Changing a nanobody against a DUF192 protein

The target was a DUF192 domain-containing protein from Alphaproteobacteria. Its binding site combined several strands, the end of a helix and neighbouring loops, with charged residues lying among aromatic and other hydrophobic ones.

Target sequence: MPSQMRLRSGLTALAGALSLLAACAQQPAAQEAATRAAPAGPASAPAAGAIGNPPAGFEALETVTPAGRARFFVEIADTDAEREKGLMFRKEVPPDRGMLFDFKTPREVAFWMKNTLIPLDIIYIRADGTVLSIARNTTPLSEAPIPSGGPILGVLELAGGRAGEIGLMPGDRIEHRIFKRD

Starting nanobody sequence: QVQLQESGGGLVQAGGSLRLSCAASGNISSLLAMGWYRQAPGKERELVASIFRNGSILYADSVKGRFTISRDNAKNTVYLQMNSLKPEDTAVYYCAALRDTGSGYRSLYDDYIDYWGQGTQVTVSS

The two are predicted to dock like this:
């Protein structure tokens, strides 16, 4: 009774059930809105993300997934004080914005939502720019530690739910200058 | 100042168990977390387990399901129950403590630990 064949069939069927990914890949409306030189920051937050040049104090960052690329303007937290504060006390994070924490050298960390008033997606990023793990829709004000699960160079914080909207998963790539220092 | 005193190390056969203890004294009300790190010969010190003031617990992947961290608040003591020990668990085990600094994150690398114990040897023979 070779149960191995049943296991393979089950895995194949589960992979085939991911036809929901095809529905997510069909976001031509967001693509269409972006190409019309639409106003910055539409309510639906197009999958492609931010348009134009970064505002003062921000840098462009791109996520790269099988569904495509999404662009964000991020503040950089690269001093002890900036990283320790993060997005504490912020009342909102727009869908095309975020914060990139630069740890300068790879290290394992734990983040929490202390003094953080809005849900965030916390994206842990290896030195080579690949996503290690994502904590999605984190609970505001929670002091429960959220470990990175391994050494990381950067942490990207986005509005809660935003990583899901753009199809970002562990193993996908983040493009930004801090991951290209070599 | 906080002082940490480990006990309970020793020699054990593979598959065996040990329980480590770490008693804390001094200004312990300032601590965010206590836990265990280990250093094998020729390797860097690494996190094993931590228990936070709010009761949250972190484990290294290599010990999940085999090791259990717990705390006795009345004795200001943290325990590491180590089951199903393997030769690769052989190391000096250090008690460690982190201060509450108000930060939104903590590095878990050993160079950011505020207080260290002196270490206790655990040797797992094959």
């Amino acid at each position: 009774m070779p149960s191995q064949m049943r296991l393979r069939s089950g895995l194949t069927a589960l992979a085939g059930a991911l036809s929901l990914l095809a529905a997510c890949a069909q976001q031509p409306a967001a693509q269409e809105a972006a190409t019309r030189a639409a106003p910055a920051g539409p309510a639906s937050a197009p999958a492609a993300g931010a348009i134009g040049n970064p505002p003062a104090g921000f840098e462009a960052l791109e996520t790269v997934t099988p569904a495509g690329r999404a662009r964000f303007f991020v503040e950089i937290a690269d001093t002890d004080a900036e990283r320790e504060k993060g997005l504490m006390f912020r009342k909102e994070v727009p869908p095309d914005r975020g914060m990139l924490f630069d740890f300068k050298t790879p290290r394992e960390v734990a983040f929490w939502m202390k003094n953080t008033l809005i849900p965030l997606d916390i994206i842990y990023i290896r030195a080579d720019g690949t996503v290690l793990s994502i904590a999605r829709n984190t609970t505001p004000l929670s002091e429960a530690p959220i470990p990175s699960g391994g050494p990381i160079l950067g942490v990207l914080e986005l509005a809660g739910g935003r990583a899901g909207e753009i199809g970002l998963m562990p193993g996908d790539r983040i493009e930004h200058r801090i991951f290209k220092r070599d | 100042q906080v002082q940490l005193q480990e006990s309970g190390g020793g020699l054990v056969q593979a598959g065996g168990s040990l329980r480590l203890s770490c008693a804390a004294s001094g200004n312990i009300s300032s601590l965010l977390a206590m836990g265990w790190y280990r250093q094998a010969p020729g390797k860097e010190r690494e996190l094993v387990a931590s228990i936070f003031r709010n009761g949250s617990i972190l484990y290294a992947d290599s010990v999940k399901g085999r090791f259990t961290i717990s705390r006795d608040n009345a004795k200001n003591t943290v325990y590491l129950q180590m089951n199903s020990l393997k030769p690769e668990d052989t190391a000096v085990y250090y008690c460690a403590a982190l201060r509450d600094t108000g930060s939104g994150y903590r590095s878990l690398y050993d160079d950011y630990i505020d207080y260290w114990g002196q270490g206790t040897q655990v040797t797992v023979s094959s």

All structures and binding outcomes described here were predicted by computer, not measured. Residues are numbered sequentially along each chain, without an antibody numbering scheme. Each variant was compared with the parent sequence, meaning the best design up to that point.

The first change was D100E in CDR3, where the aspartate formed a salt bridge with target K114. Predicted binding deteriorated relative to the parent sequence, which was kept. Glutamate preserves the charge but adds a methylene group, and the extra length may have fitted poorly. The variant could not be placed on the target with confidence, however, so the cause remained uncertain.

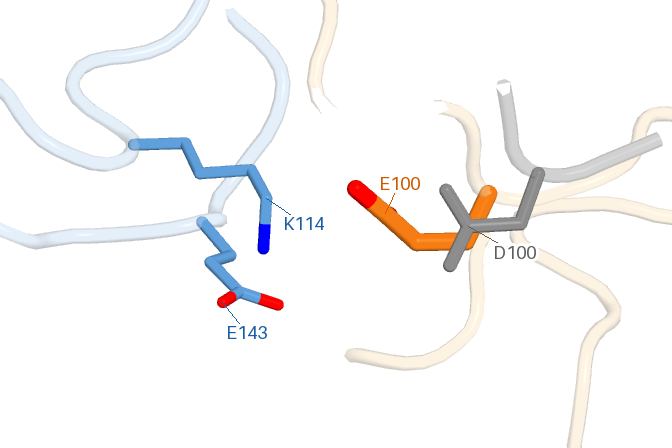
D100E near target K114 and E143, with the old side chain in gray, the new one in orange and target residues in blue. These views use one predicted model apiece and draw its polar contacts as dashes; the discussion ignores those that don't recur across predictions.

Next came N54S/Y109D. In CDR2, N54 only grazed target E143 and A144, while Y109 in CDR3 lay against target R107 and E108. In terms of predicted binding, the pair was an improvement, and both changes were carried forward. The nanobody shifted, and its D109 and S107 hydrogen-bonded to the backbone of target E108, while S54 stayed peripheral. These bonds may have secured the loop, but neither change could be credited separately.

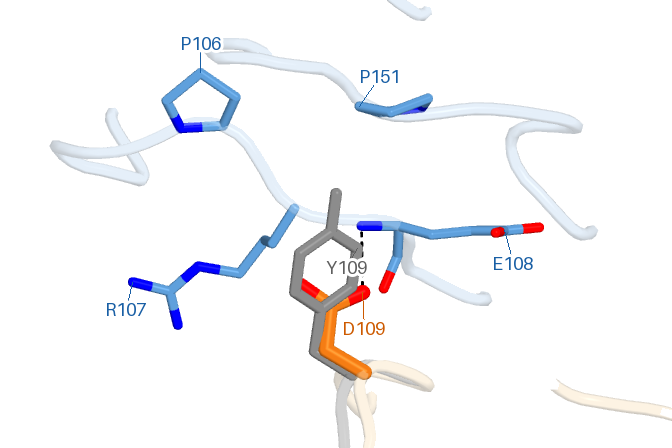
Y109D beside target P106, R107 and E108.

G104R added a long, basic side chain to a CDR3 glycine that made backbone hydrogen bonds with target E84 and W112. Computed affinity improved, and this variant became the parent sequence. In a shifted pose, R104 kept those bonds and packed against target E84, M88 and F111. It also hydrogen-bonded to T116 and the W112 backbone and formed a salt bridge with E157. The arginine probably filled space that glycine had left empty, outweighing the loss of the bridge between binder D100 and target K114.

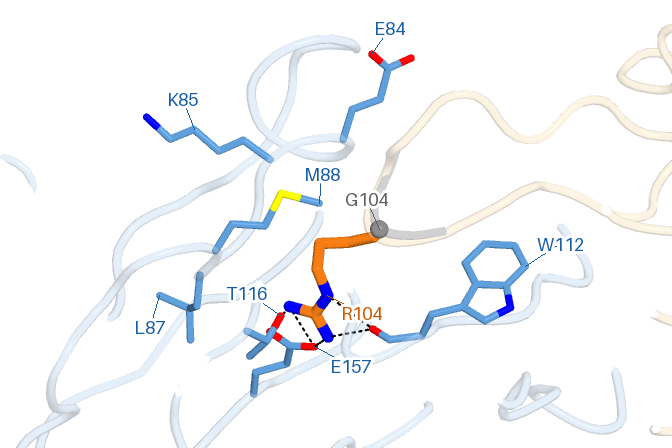
G104R among target E84, M88, W112, T116 and E157.

S103E changed the adjacent serine, which rested against target E84. The variant was predicted to bind more loosely and was set aside. E103 made a backbone hydrogen bond to target W112, and binder D100 regained its salt bridge, but the new carboxylate sat close to that of E84. Repulsion and added bulk were both plausible costs.

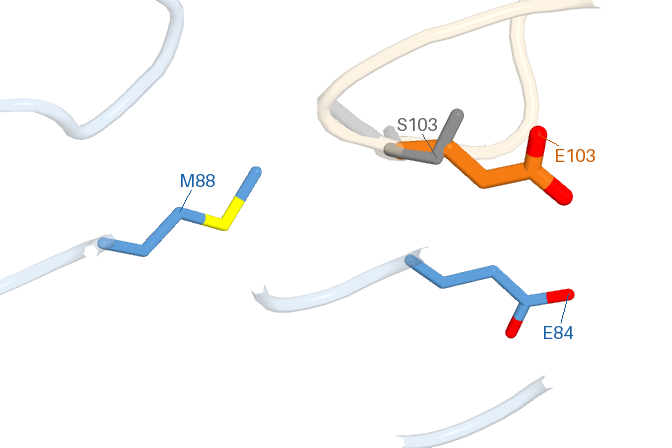
S103E beside target E84 and M88.

L58I moved the branch point of a CDR2 side chain that touched target P147. Variant and parent sequence were expected to bind about equally, so leucine stayed. Isoleucine met the same proline, suggesting that either hydrophobic shape served.

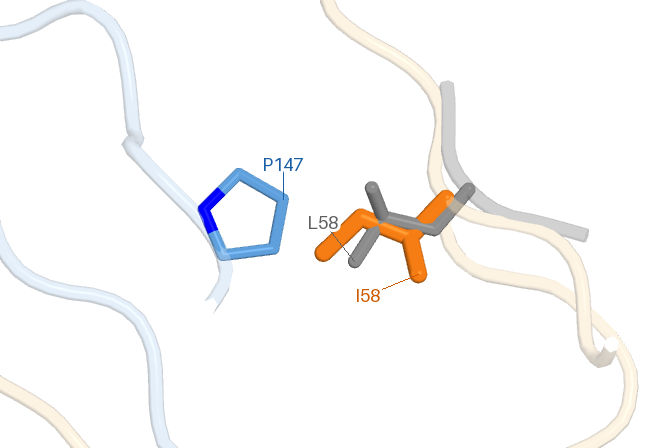
L58I next to target P147.

F52W enlarged a CDR2 aromatic ring that lay on target P145. After this change the predicted affinity was higher, and the tryptophan was retained. W52 reached target A110 and W112 as well as P145, so its broader ring probably covered more hydrophobic surface. Binder R53 also gained a salt bridge with target E143, although it came near the like-charged K114.

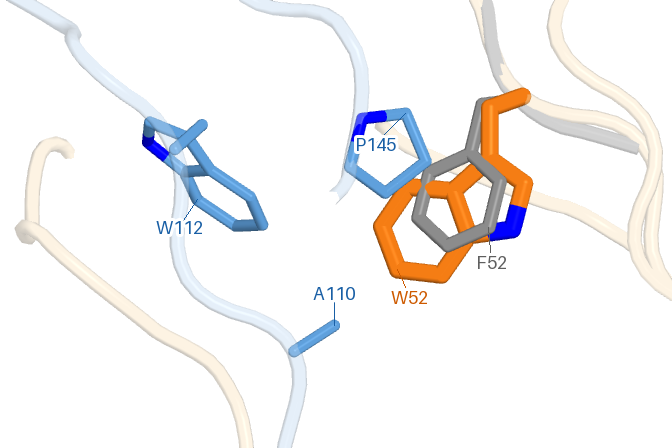
F52W with target A110, W112 and P145, the old binder superimposed on the new pose.

L58I was then made in the new parent sequence, where L58 still touched target P147. Modelled binding was essentially unchanged, and leucine was again kept. I58 preserved the proline contact, while binder W52 slipped off target W112 at no evident cost.

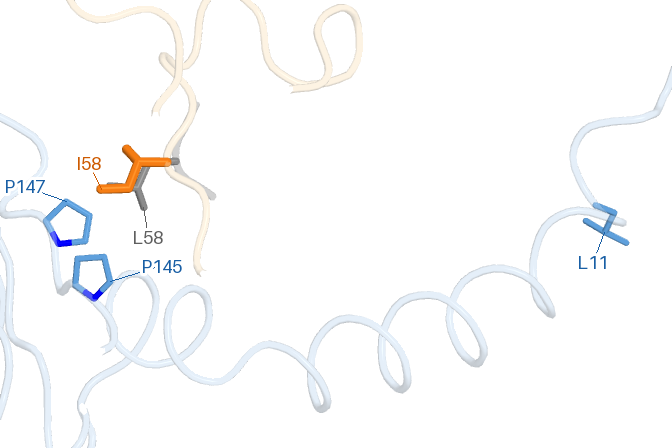
L58I with target L11, P145 and P147.

S54R placed a positive charge where serine lightly brushed target E143, A144 and P145. In terms of predicted binding this was neither a gain nor a loss, and S54 remained. R54 formed a salt bridge with target E143, but binder R53 lost its own, and W52 lost contact with target W112. One arginine had apparently just taken over from another.

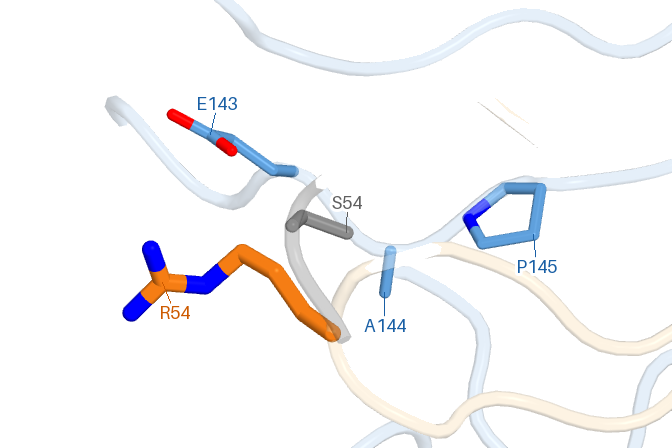
S54R beside target E143, A144 and P145.

Y105H altered a CDR3 tyrosine that hydrogen-bonded to target R83 and packed against R83, E84, F103, V109 and F111. Computed affinity held at about the same level, and the parent sequence stood. H105 no longer reached E84 or V109, but it touched R83 and both phenylalanines and hydrogen-bonded to the R83 backbone. A smaller polar ring seemed able to do the essential work.

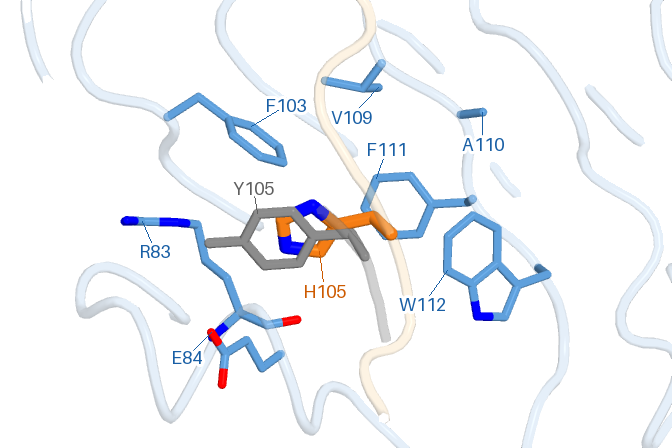
Y105H among target R83, E84, F103, V109 and F111.

L58Q/L108G replaced two leucines. L58 contacted target P147, while L108 in CDR3 lay against target E108 and V109 and made a backbone hydrogen bond with E108. This variant was predicted to bind far more loosely and was dropped. The pose shifted, Q58 left P147 for target L21, and G108 kept only the backbone bond. Binder W52, S56 and Y105 also lost contacts, and a new salt bridge from D109 to target R107 did not compensate. Lost hydrophobic packing and the flexibility of glycine were likely causes, though the two changes were not separated.

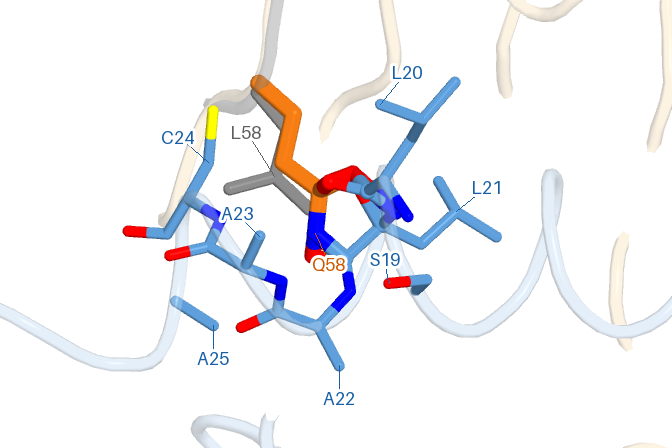
L58Q near target L20, L21 and A22, with the old binder overlaid on the new pose.

A33M lengthened a CDR1 residue that had no consistent contact with the target. Against the parent sequence, the variant was predicted to bind more tightly, and it was carried forward. M33 made no stable target contact either, so the interface offered no explanation. Better packing within the nanobody was one possibility.

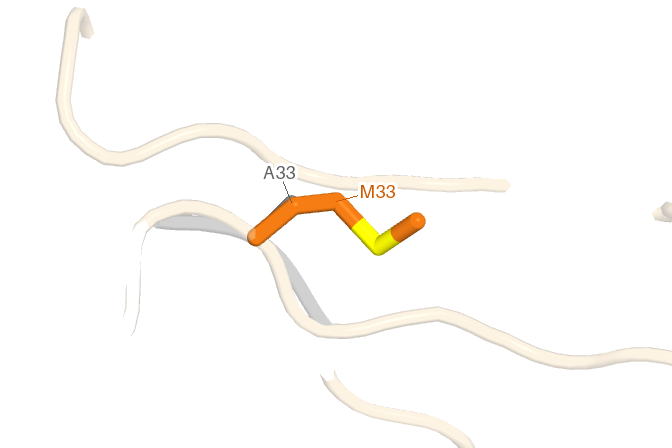
A33M, with no target residue near enough to be shown.

S103L introduced a hydrophobic side chain where serine touched target E84 and made a backbone hydrogen bond to W112. Afterwards the expected affinity was lower, so serine was kept. L103 preserved both interactions, but binder W52 and R106 lost their packing on target W112. Since glutamate had also fared worse, the position probably tolerated larger side chains poorly, charged or not.

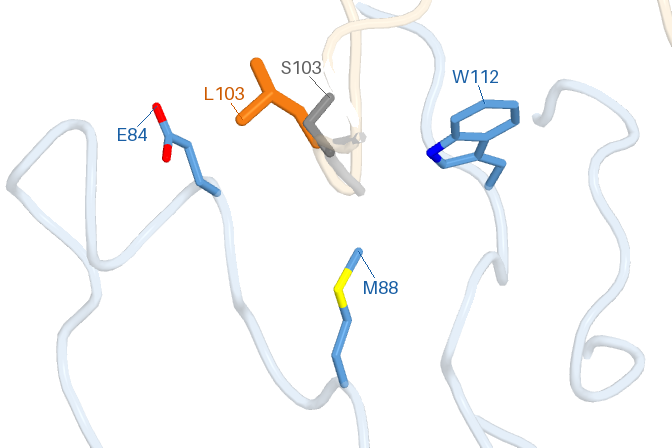
S103L near target E84, M88 and W112.

R104V/R106M replaced two CDR3 arginines. R104 packed against target E84, M88 and F111 and reached T116 and E157, while R106 lay on target W112 and made a backbone hydrogen bond with A110. Predicted binding stayed about the same, and both arginines were retained. The pose shifted, but the backbone-to-backbone bonds survived. V104 gave up the polar side-chain contacts while keeping the packing and adding target F101, and M106 still covered W112. Packing may thus have mattered more than charge, although opposing effects of the two changes could have cancelled.

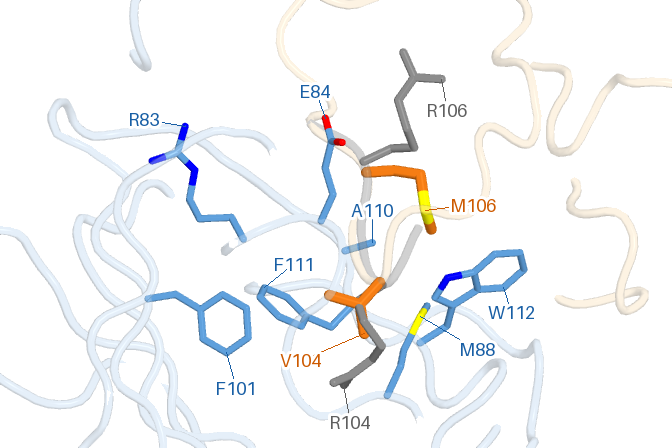
R104V/R106M with target E84, M88, F101, F111 and W112, the old binder superimposed on the new pose.

S103T added a methyl group to the serine that touched target E84 and bonded through its backbone to W112. For predicted binding this was neither an advance nor a setback, and the parent sequence was kept. T103 made the same contacts, consistent with a preference for a small hydroxyl-bearing residue.

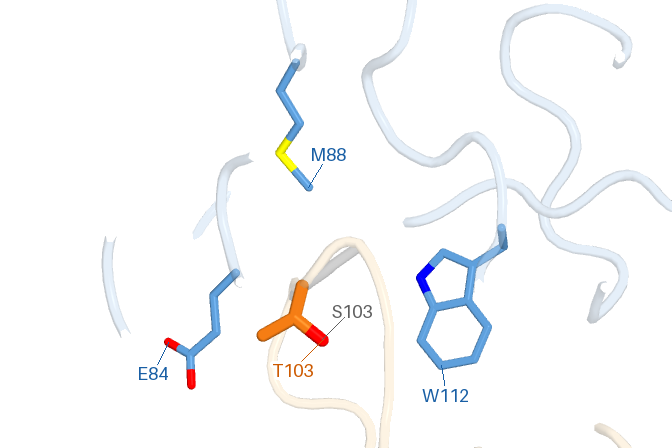
S103T beside target E84, M88 and W112, with the old binder overlaid on the new pose.

Y105L put an aliphatic side chain in place of the tyrosine that hydrogen-bonded to target R83 and nestled among R83, E84, F103, V109 and F111. Computed affinity diminished, and tyrosine stayed. L105 kept most of the packing but lost the hydrogen bond and the E84 contact. Because histidine had been tolerated, the position probably favored a flat ring, a hydrogen bond to R83, or both.

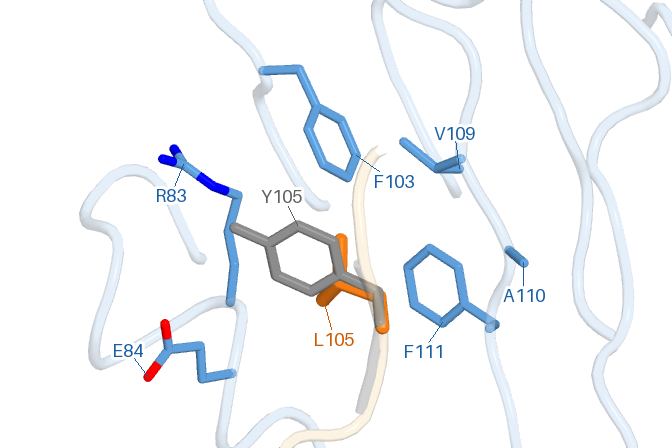
Y105L among target R83, F103, V109 and F111, with the old binder superimposed on the new pose.

The best design overall carried A33M/F52W/N54S/G104R/Y109D. Its interface was modelled with confidence, and it was predicted to bind far better than the starting nanobody.

Final sequence: QVQLQESGGGLVQAGGSLRLSCAASGNISSLLMMGWYRQAPGKERELVASIWRSGSILYADSVKGRFTISRDNAKNTVYLQMNSLKPEDTAVYYCAALRDTGSRYRSLDDDYIDYWGQGTQVTVSS

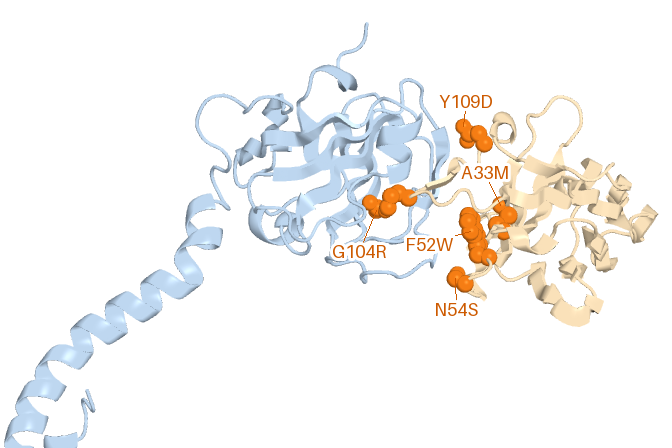
The final complex, with the target in pale blue, the binder in pale orange and side chains that differ from the start as orange spheres.

The predictions favored a CDR3 anchored by backbone hydrogen bonds to target E84, W112, A110 and E108. Along that loop, they favored serine or threonine at binder position 103, a side chain at 104 that packed against target M88 and F111, and a polar aromatic ring at 105. Arginine served at 104, as did valine when paired with methionine at 106. In CDR2 they favored tryptophan at 52, over target W112 and P145, and accepted leucine or isoleucine at 58, against P147. M33 and the S54/D109 pair were also favored, for less certain reasons. The changes to avoid were glutamate at 100, glutamate or leucine at 103, leucine at 105, and above all the combined loss of the leucines at 58 and 108.